Student: How does the starting design, a 77-residue minibinder, sit on Type-1A pilin from Enterobacterales?

Target: MHKFTFMLLAIFSAPLFADLGHVNLIMTGTVLQESCDISADTKNQTVTIGSFSSAEFKSVGSVTTAVPFTIQLNKCSPNISTAGVTFNGTQFGSDPTQLALTDTSGSGDLAVGVVVQVLDNNGPIALNSVNGTRYALHPGDKNKLPFSLRYQATQIPVKPGNGSAVLYFSMDYQ

Starting binder: MESYDLGDIRDPQYYRMTARFYLDDDDDDPVETIVFRFPPDLLDEVLDLVRERGIERGVKRVDFILRLMHNYPIRIQ

A model of the two together, with the target as the first chain:
Amino acid sequence: MHKFTFMLLAIFSAPLFADLGHVNLIMTGTVLQESCDISADTKNQTVTIGSFSSAEFKSVGSVTTAVPFTIQLNKCSPNISTAGVTFNGTQFGSDPTQLALTDTSGSGDLAVGVVVQVLDNNGPIALNSVNGTRYALHPGDKNKLPFSLRYQATQIPVKPGNGSAVLYFSMDYQ
Amino acid sequence: MESYDLGDIRDPQYYRMTARFYLDDDDDDPVETIVFRFPPDLLDEVLDLVRERGIERGVKRVDFILRLMHNYPIRIQ
């Protein structure tokens, strides 16, 4: 009656296969902090694109003159070399570059058939992307990251009204 | 590279996590990279998702980078 001893040894060996995949997973995390200060003038910036008339828009896709603005960074750590800028907002329709107007005043007088676009040197920027526009940084102060804003017609005729909107930006330092 | 947004990323603050999944401890190249963006109160849930994904993929190592992101408004008129 030696079969009983061999069965016990075989039974004790089998459970080890069940644990191989789960026992070996190691997760390691690194927490990174902000590396530049956002200037006070930039933290709640208002950009005025300006007035428009429906006559300025000759077709769907017609745009106004772009108005420049900057994101200004101070006290950048010497251990970072670049900053990425992403823009978030309410997308109009299916075009990820089109920011919907928002009734920030509560007046209900929004223009109809007009959206906002934010631009870098390569043209209109997709909203809500994890990848942004990347700039080389100088250590310390006076990093100014240029962008521009414009209106774009999405219907003809454009119905005149307020062209108000809210855009958000986030910084990614590397 | 895949990305997932959980909750509203227009809040004043949110986390961005880049998770890299490696088959072996000493591999140089991940088999998968996923970016998550989420409100800070979902951190535990996202960590559970990353762990579950690692188990599902049969990986031995996950390295992740966590950043606190700030959303700054630009008002347009």

Tutor: The binder's long final strand pairs backbones with several target strands, laying Tyr72, Ile74 and Ile76 against largely hydrophobic residues. Its helix meets target Met27, while its earlier strands reach target Val130. All structures and binding outcomes here are computed rather than measured.

Student: What does the first trial, p.Asp63Leu, do?

Tutor: It is predicted to weaken binding greatly, leaving no reliable pose. Binder Asp63, in the final strand, only grazes target Thr28, so the contacts don't explain this. The starting design remains the parent, the design being edited.

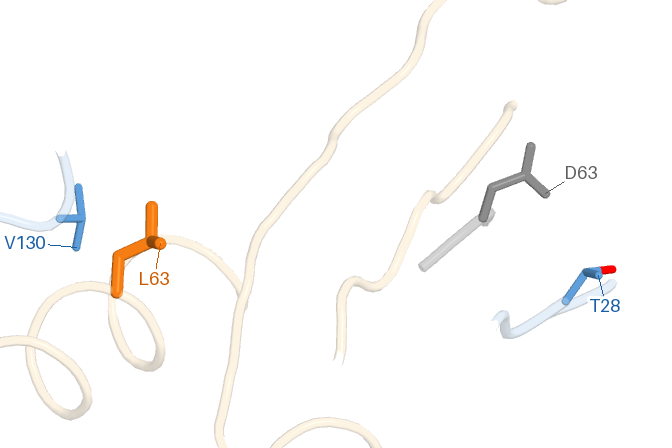
Replacement p.Asp63Leu overlaid on the parent's pose near target Thr28 and Val130, with the old side chain gray, the new orange and target residues blue. Dashes in these pictures mark polar contacts in a single prediction; some don't hold up in repeat predictions, and the text doesn't count them.

Student: And p.Leu47Phe, in the helix?

Tutor: The predicted effect is about neutral, so the parent stays. Phenylalanine rests against target Met27, which leucine only brushes, but binder Phe64 loses that same partner, perhaps cancelling the gain.

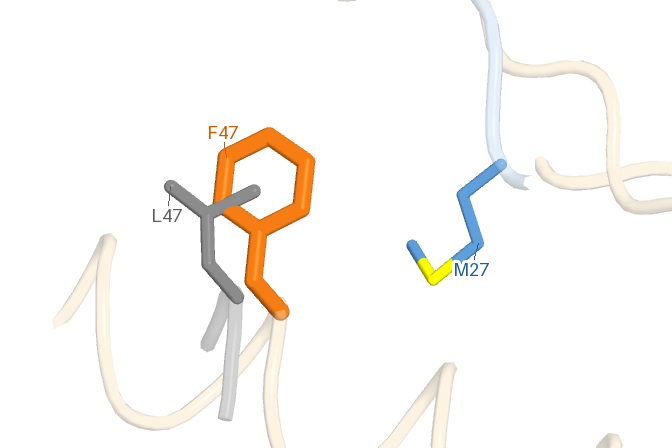
Replacement p.Leu47Phe beside target Met27.

Student: What about p.Phe64Lys with p.Arg75Lys?

Tutor: This final-strand pair is expected to hurt and is dropped. Binder Lys64 keeps the backbone pairing and gains a hydrogen bond to target Thr28, but loses the ring's packing against target Thr28 and Gly29. Binder Lys75 preserves arginine's contacts. Neither replacement can be blamed alone.

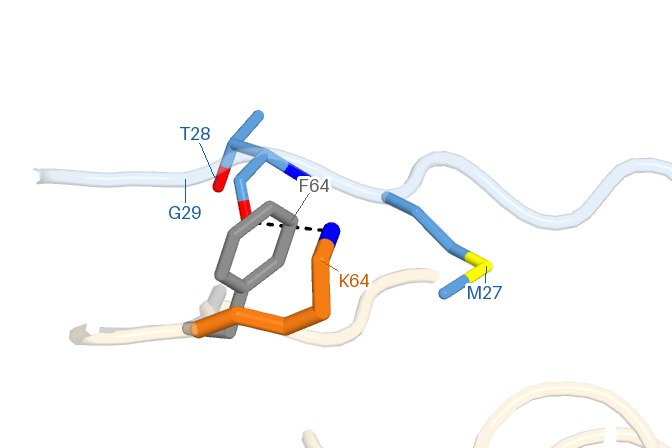
Replacement p.Phe64Lys with target Met27, Thr28 and Gly29.

Student: How do p.Gly54Ala and p.His70Arg fare together?

Tutor: They come out ahead in the prediction, making a new parent. Alanine adds a helix-friendly methyl group against target Leu25, which glycine hardly reaches. In the final strand, arginine gives up histidine's contacts with target Glu34 but keeps the backbone bond to target Ser170. Binder Ile9 also gains contact with target Asn88 and Asn128. Either replacement could be responsible.

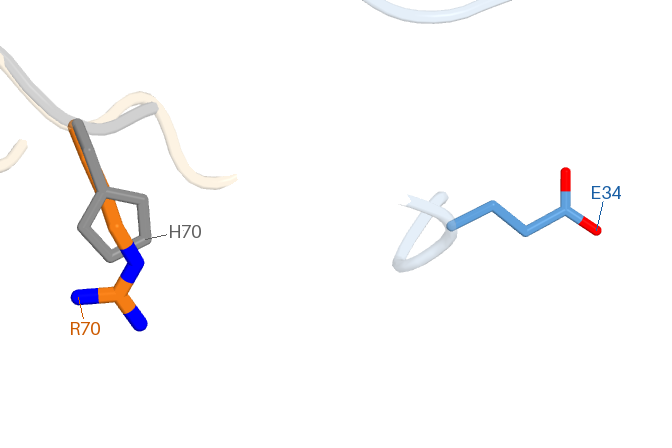
Replacement p.His70Arg near target Glu34.

Student: What happens with p.Pro73Ile?

Tutor: The variant is predicted to bind worse and is set aside. Isoleucine keeps proline's contact with target Tyr168 and adds target Asn44 and Val166, yet binder Ile9 loses its contacts. Proline's rigid ring may hold the final strand in a useful shape.

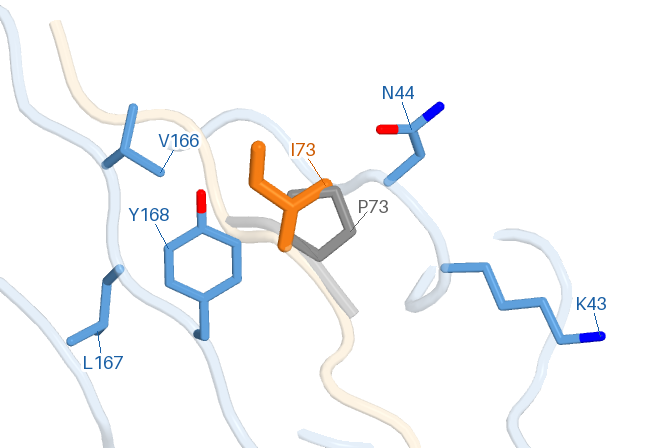
Replacement p.Pro73Ile with target Asn44, Val166 and Tyr168.

Student: And p.Phe64Arg?

Tutor: Predicted binding is essentially unchanged, as is the parent. Like lysine, arginine trades packing against target Thr28 and Gly29 for a hydrogen bond, keeping target Met27 and the backbone pairing. An aromatic ring therefore seems optional here.

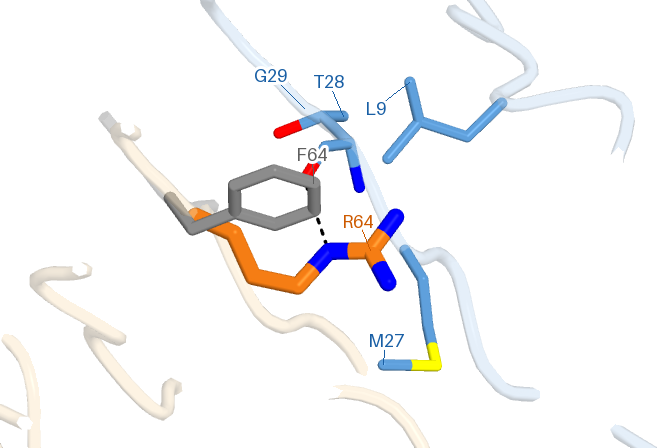
Replacement p.Phe64Arg with target Met27, Thr28 and Gly29.

Student: What of p.Arg10Pro, in a loop?

Tutor: The predicted effect is strongly negative, and it is discarded. Binder Arg10 lies against target Gly89 and Tyr168 and hydrogen-bonds to target Thr90. Proline makes no lasting contact, probably because it lacks both the reach and the hydrogen-bond donors.

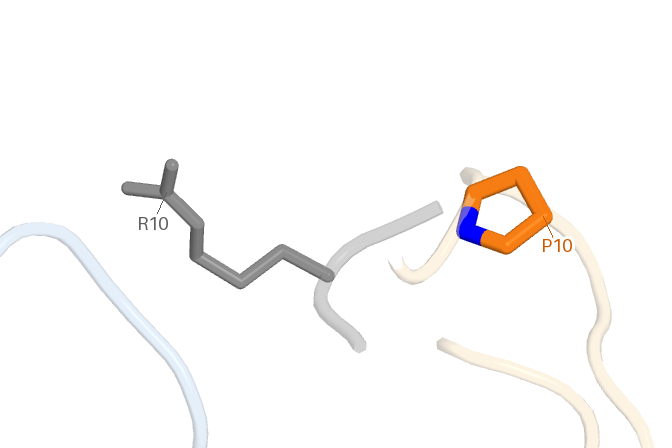
Replacement p.Arg10Pro, with the old binder overlaid on the new pose and no target residue near enough to draw.

Student: How about p.Arg37Asn, in the third strand?

Tutor: It is predicted to weaken binding, so arginine stays. Binder Arg37 hydrogen-bonds to the backbone of target Asn128 and Ser129 and leans on target Val130. Asparagine merely skims that valine; though polar, it seems too short.

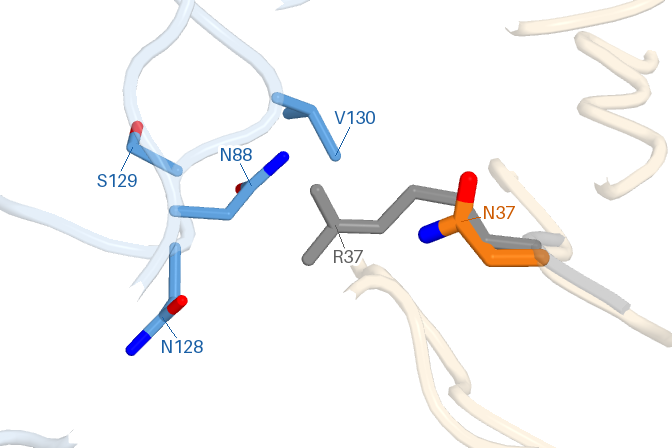
Replacement p.Arg37Asn with target Asn128, Ser129 and Val130.

Student: And p.Val59Ile, in the loop before the final strand?

Tutor: It comes out behind in the prediction and is not kept. Valine grazes target Leu25, and isoleucine adds only a faint touch of target Asn24. Binder Ile9 shifts its contacts, but nothing local explains the loss.

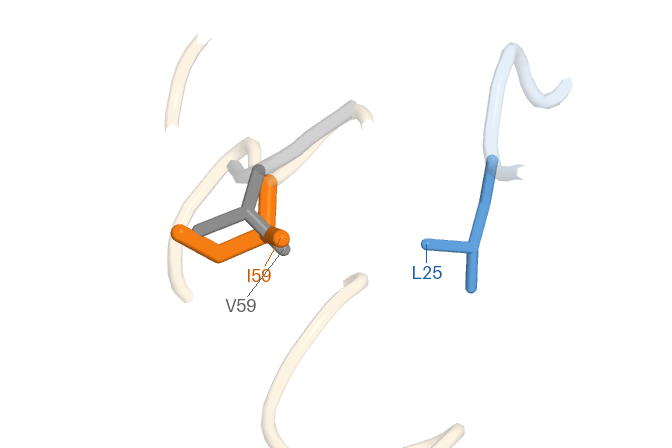
Replacement p.Val59Ile beside target Leu25.

Student: What about p.Arg37Trp with p.Tyr72Lys?

Tutor: They are expected to hurt badly, and both are dropped. Tryptophan lies against target Thr86, Ser129 and Val130 but loses arginine's hydrogen bonds. Lysine retains tyrosine's contacts with target Phe169 but loses target Ile38 and Lys43, and its positive charge may suit that neighborhood poorly. Their shares cannot be separated.

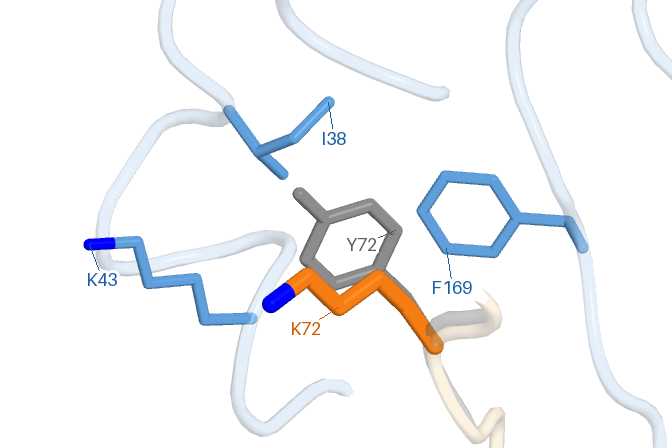
Replacement p.Tyr72Lys with target Ile38, Lys43 and Phe169.

Student: And p.Arg67Phe with p.Asn71Glu, both in the final strand?

Tutor: This variant is predicted to bind far worse, so the parent stands. Phenylalanine still meets target Leu32 but cannot reproduce arginine's salt bridge to target Asp172 or hydrogen bond to target Tyr173. Glutamate keeps asparagine's bond to target Asn88 but loses the one to target Ser170. Either polar loss could matter.

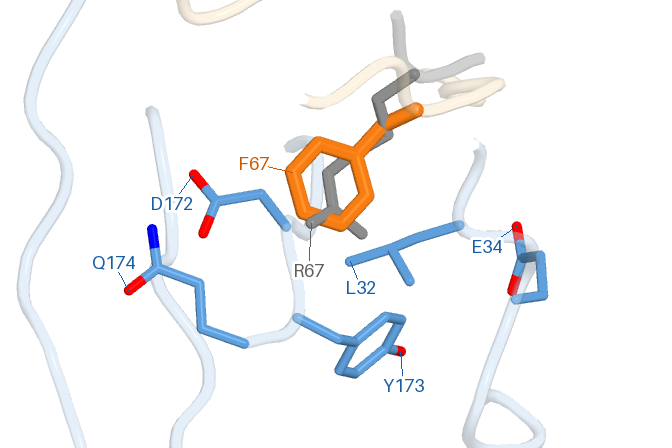
Replacement p.Arg67Phe with target Leu32, Asp172 and Tyr173.

Student: What does p.Ile74Arg do?

Tutor: Its predicted effect is large and negative; isoleucine stays. Binder Ile74 nestles among target Phe69, Leu167 and Phe169. Arginine keeps the backbone pairing, touches target Val47 and Phe69 and hydrogen-bonds to target Thr42, but loses packing against target Leu167 and Phe169. This greasy site probably accommodates charge poorly.

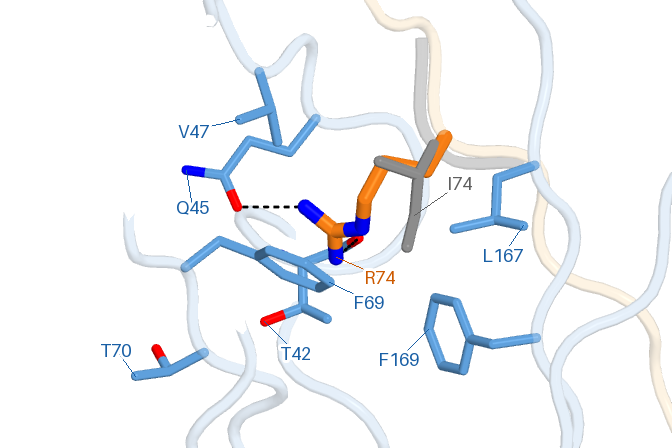
Replacement p.Ile74Arg with target Thr42, Val47, Phe69, Leu167 and Phe169.

Student: How about p.Met1Phe with p.Arg61Gln?

Tutor: They are expected to hurt and are left behind. At the binder's tip, phenylalanine loses methionine's faint contact with target Val130 and Asn131. In the final strand, glutamine brushes target Leu25 and Ile26 just as arginine does. Such marginal contacts offer little explanation.

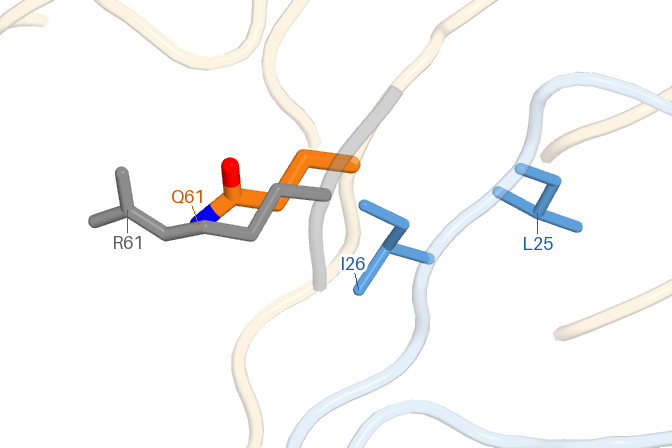
Replacement p.Arg61Gln beside target Leu25 and Ile26.

Student: And p.Pro73Gly with p.Ile76Val?

Tutor: The pair comes out behind in the prediction, leaving the parent in place. Glycine loses proline's firm contact with target Tyr168 and may loosen the strand. Valine keeps isoleucine's partners, target Ile49, Val116, Leu149 and Ala165, though it may fill the space less fully. Neither effect is isolated.

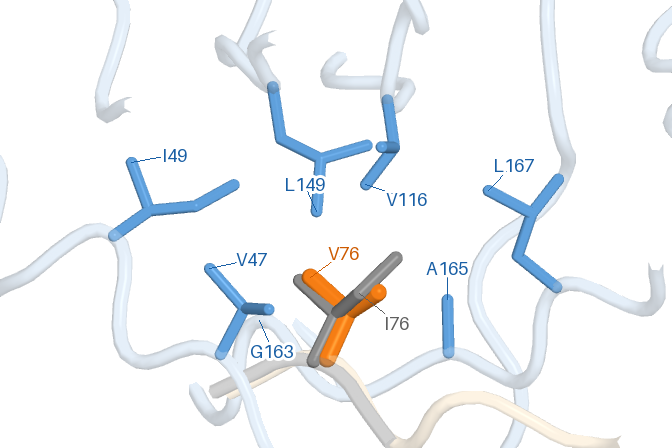
Replacement p.Ile76Val with target Ile49, Val116, Leu149 and Ala165.

Student: What about p.Ile65Thr?

Tutor: It is predicted to strengthen binding and is carried forward. Threonine, also branched and suited to strands, touches target Leu32 as isoleucine does, so the local contacts don't explain the gain. Elsewhere, binder Ser3 regains target Val130 and binder Tyr14 regains its bond to target Ser170, while binder Arg16 loses a salt bridge to target Asp172.

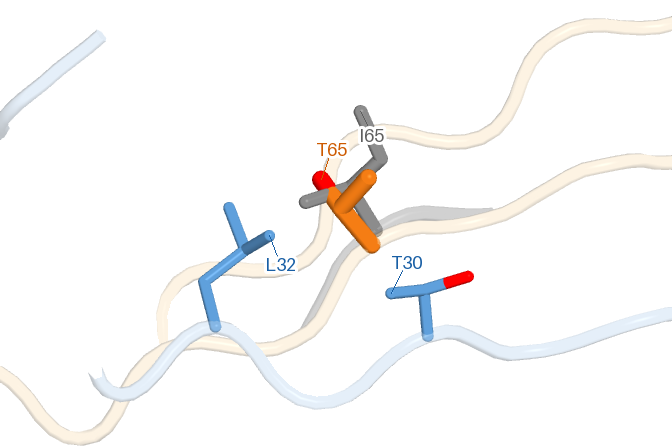
Replacement p.Ile65Thr beside target Thr30 and Leu32.

Student: Which design is best overall?

Tutor: The one carrying p.Gly54Ala, p.Ile65Thr and p.His70Arg. It is predicted to bind far better than the start, with a confidently modelled interface.

Final binder: MESYDLGDIRDPQYYRMTARFYLDDDDDDPVETIVFRFPPDLLDEVLDLVRERAIERGVKRVDFTLRLMRNYPIRIQ

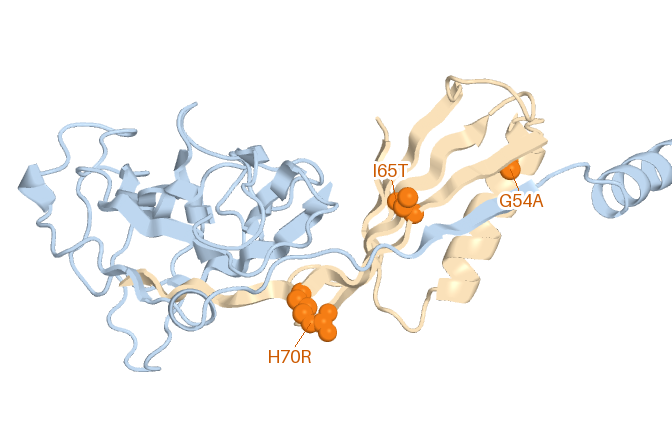
The final complex, with the target pale blue, the binder pale orange and side chains differing from the start as orange spheres.

Student: So what does this target want from a binder?

Tutor: The predictions favor a long, backbone-paired strand with hydrophobic side chains at binder positions 74 and 76 and proline at 73. They favor long hydrogen-bond donors at binder positions 10 and 37, where arginine reaches target Thr90, Asn128 and Ser129. On evidence from paired replacements, they support keeping binder Arg67 against target Asp172, binder Asn71 bonded to target Asn88 and Ser170, and binder Tyr72 against target Ile38 and Phe169.

Binder Thr65 is favored, as are Ala54 and Arg70 together, while binder positions 47 and 64 tolerate some change. The predictions argue against leucine at binder position 63, charge at 74, shortening the anchoring arginines, and assuming that extra contacts mean a better design.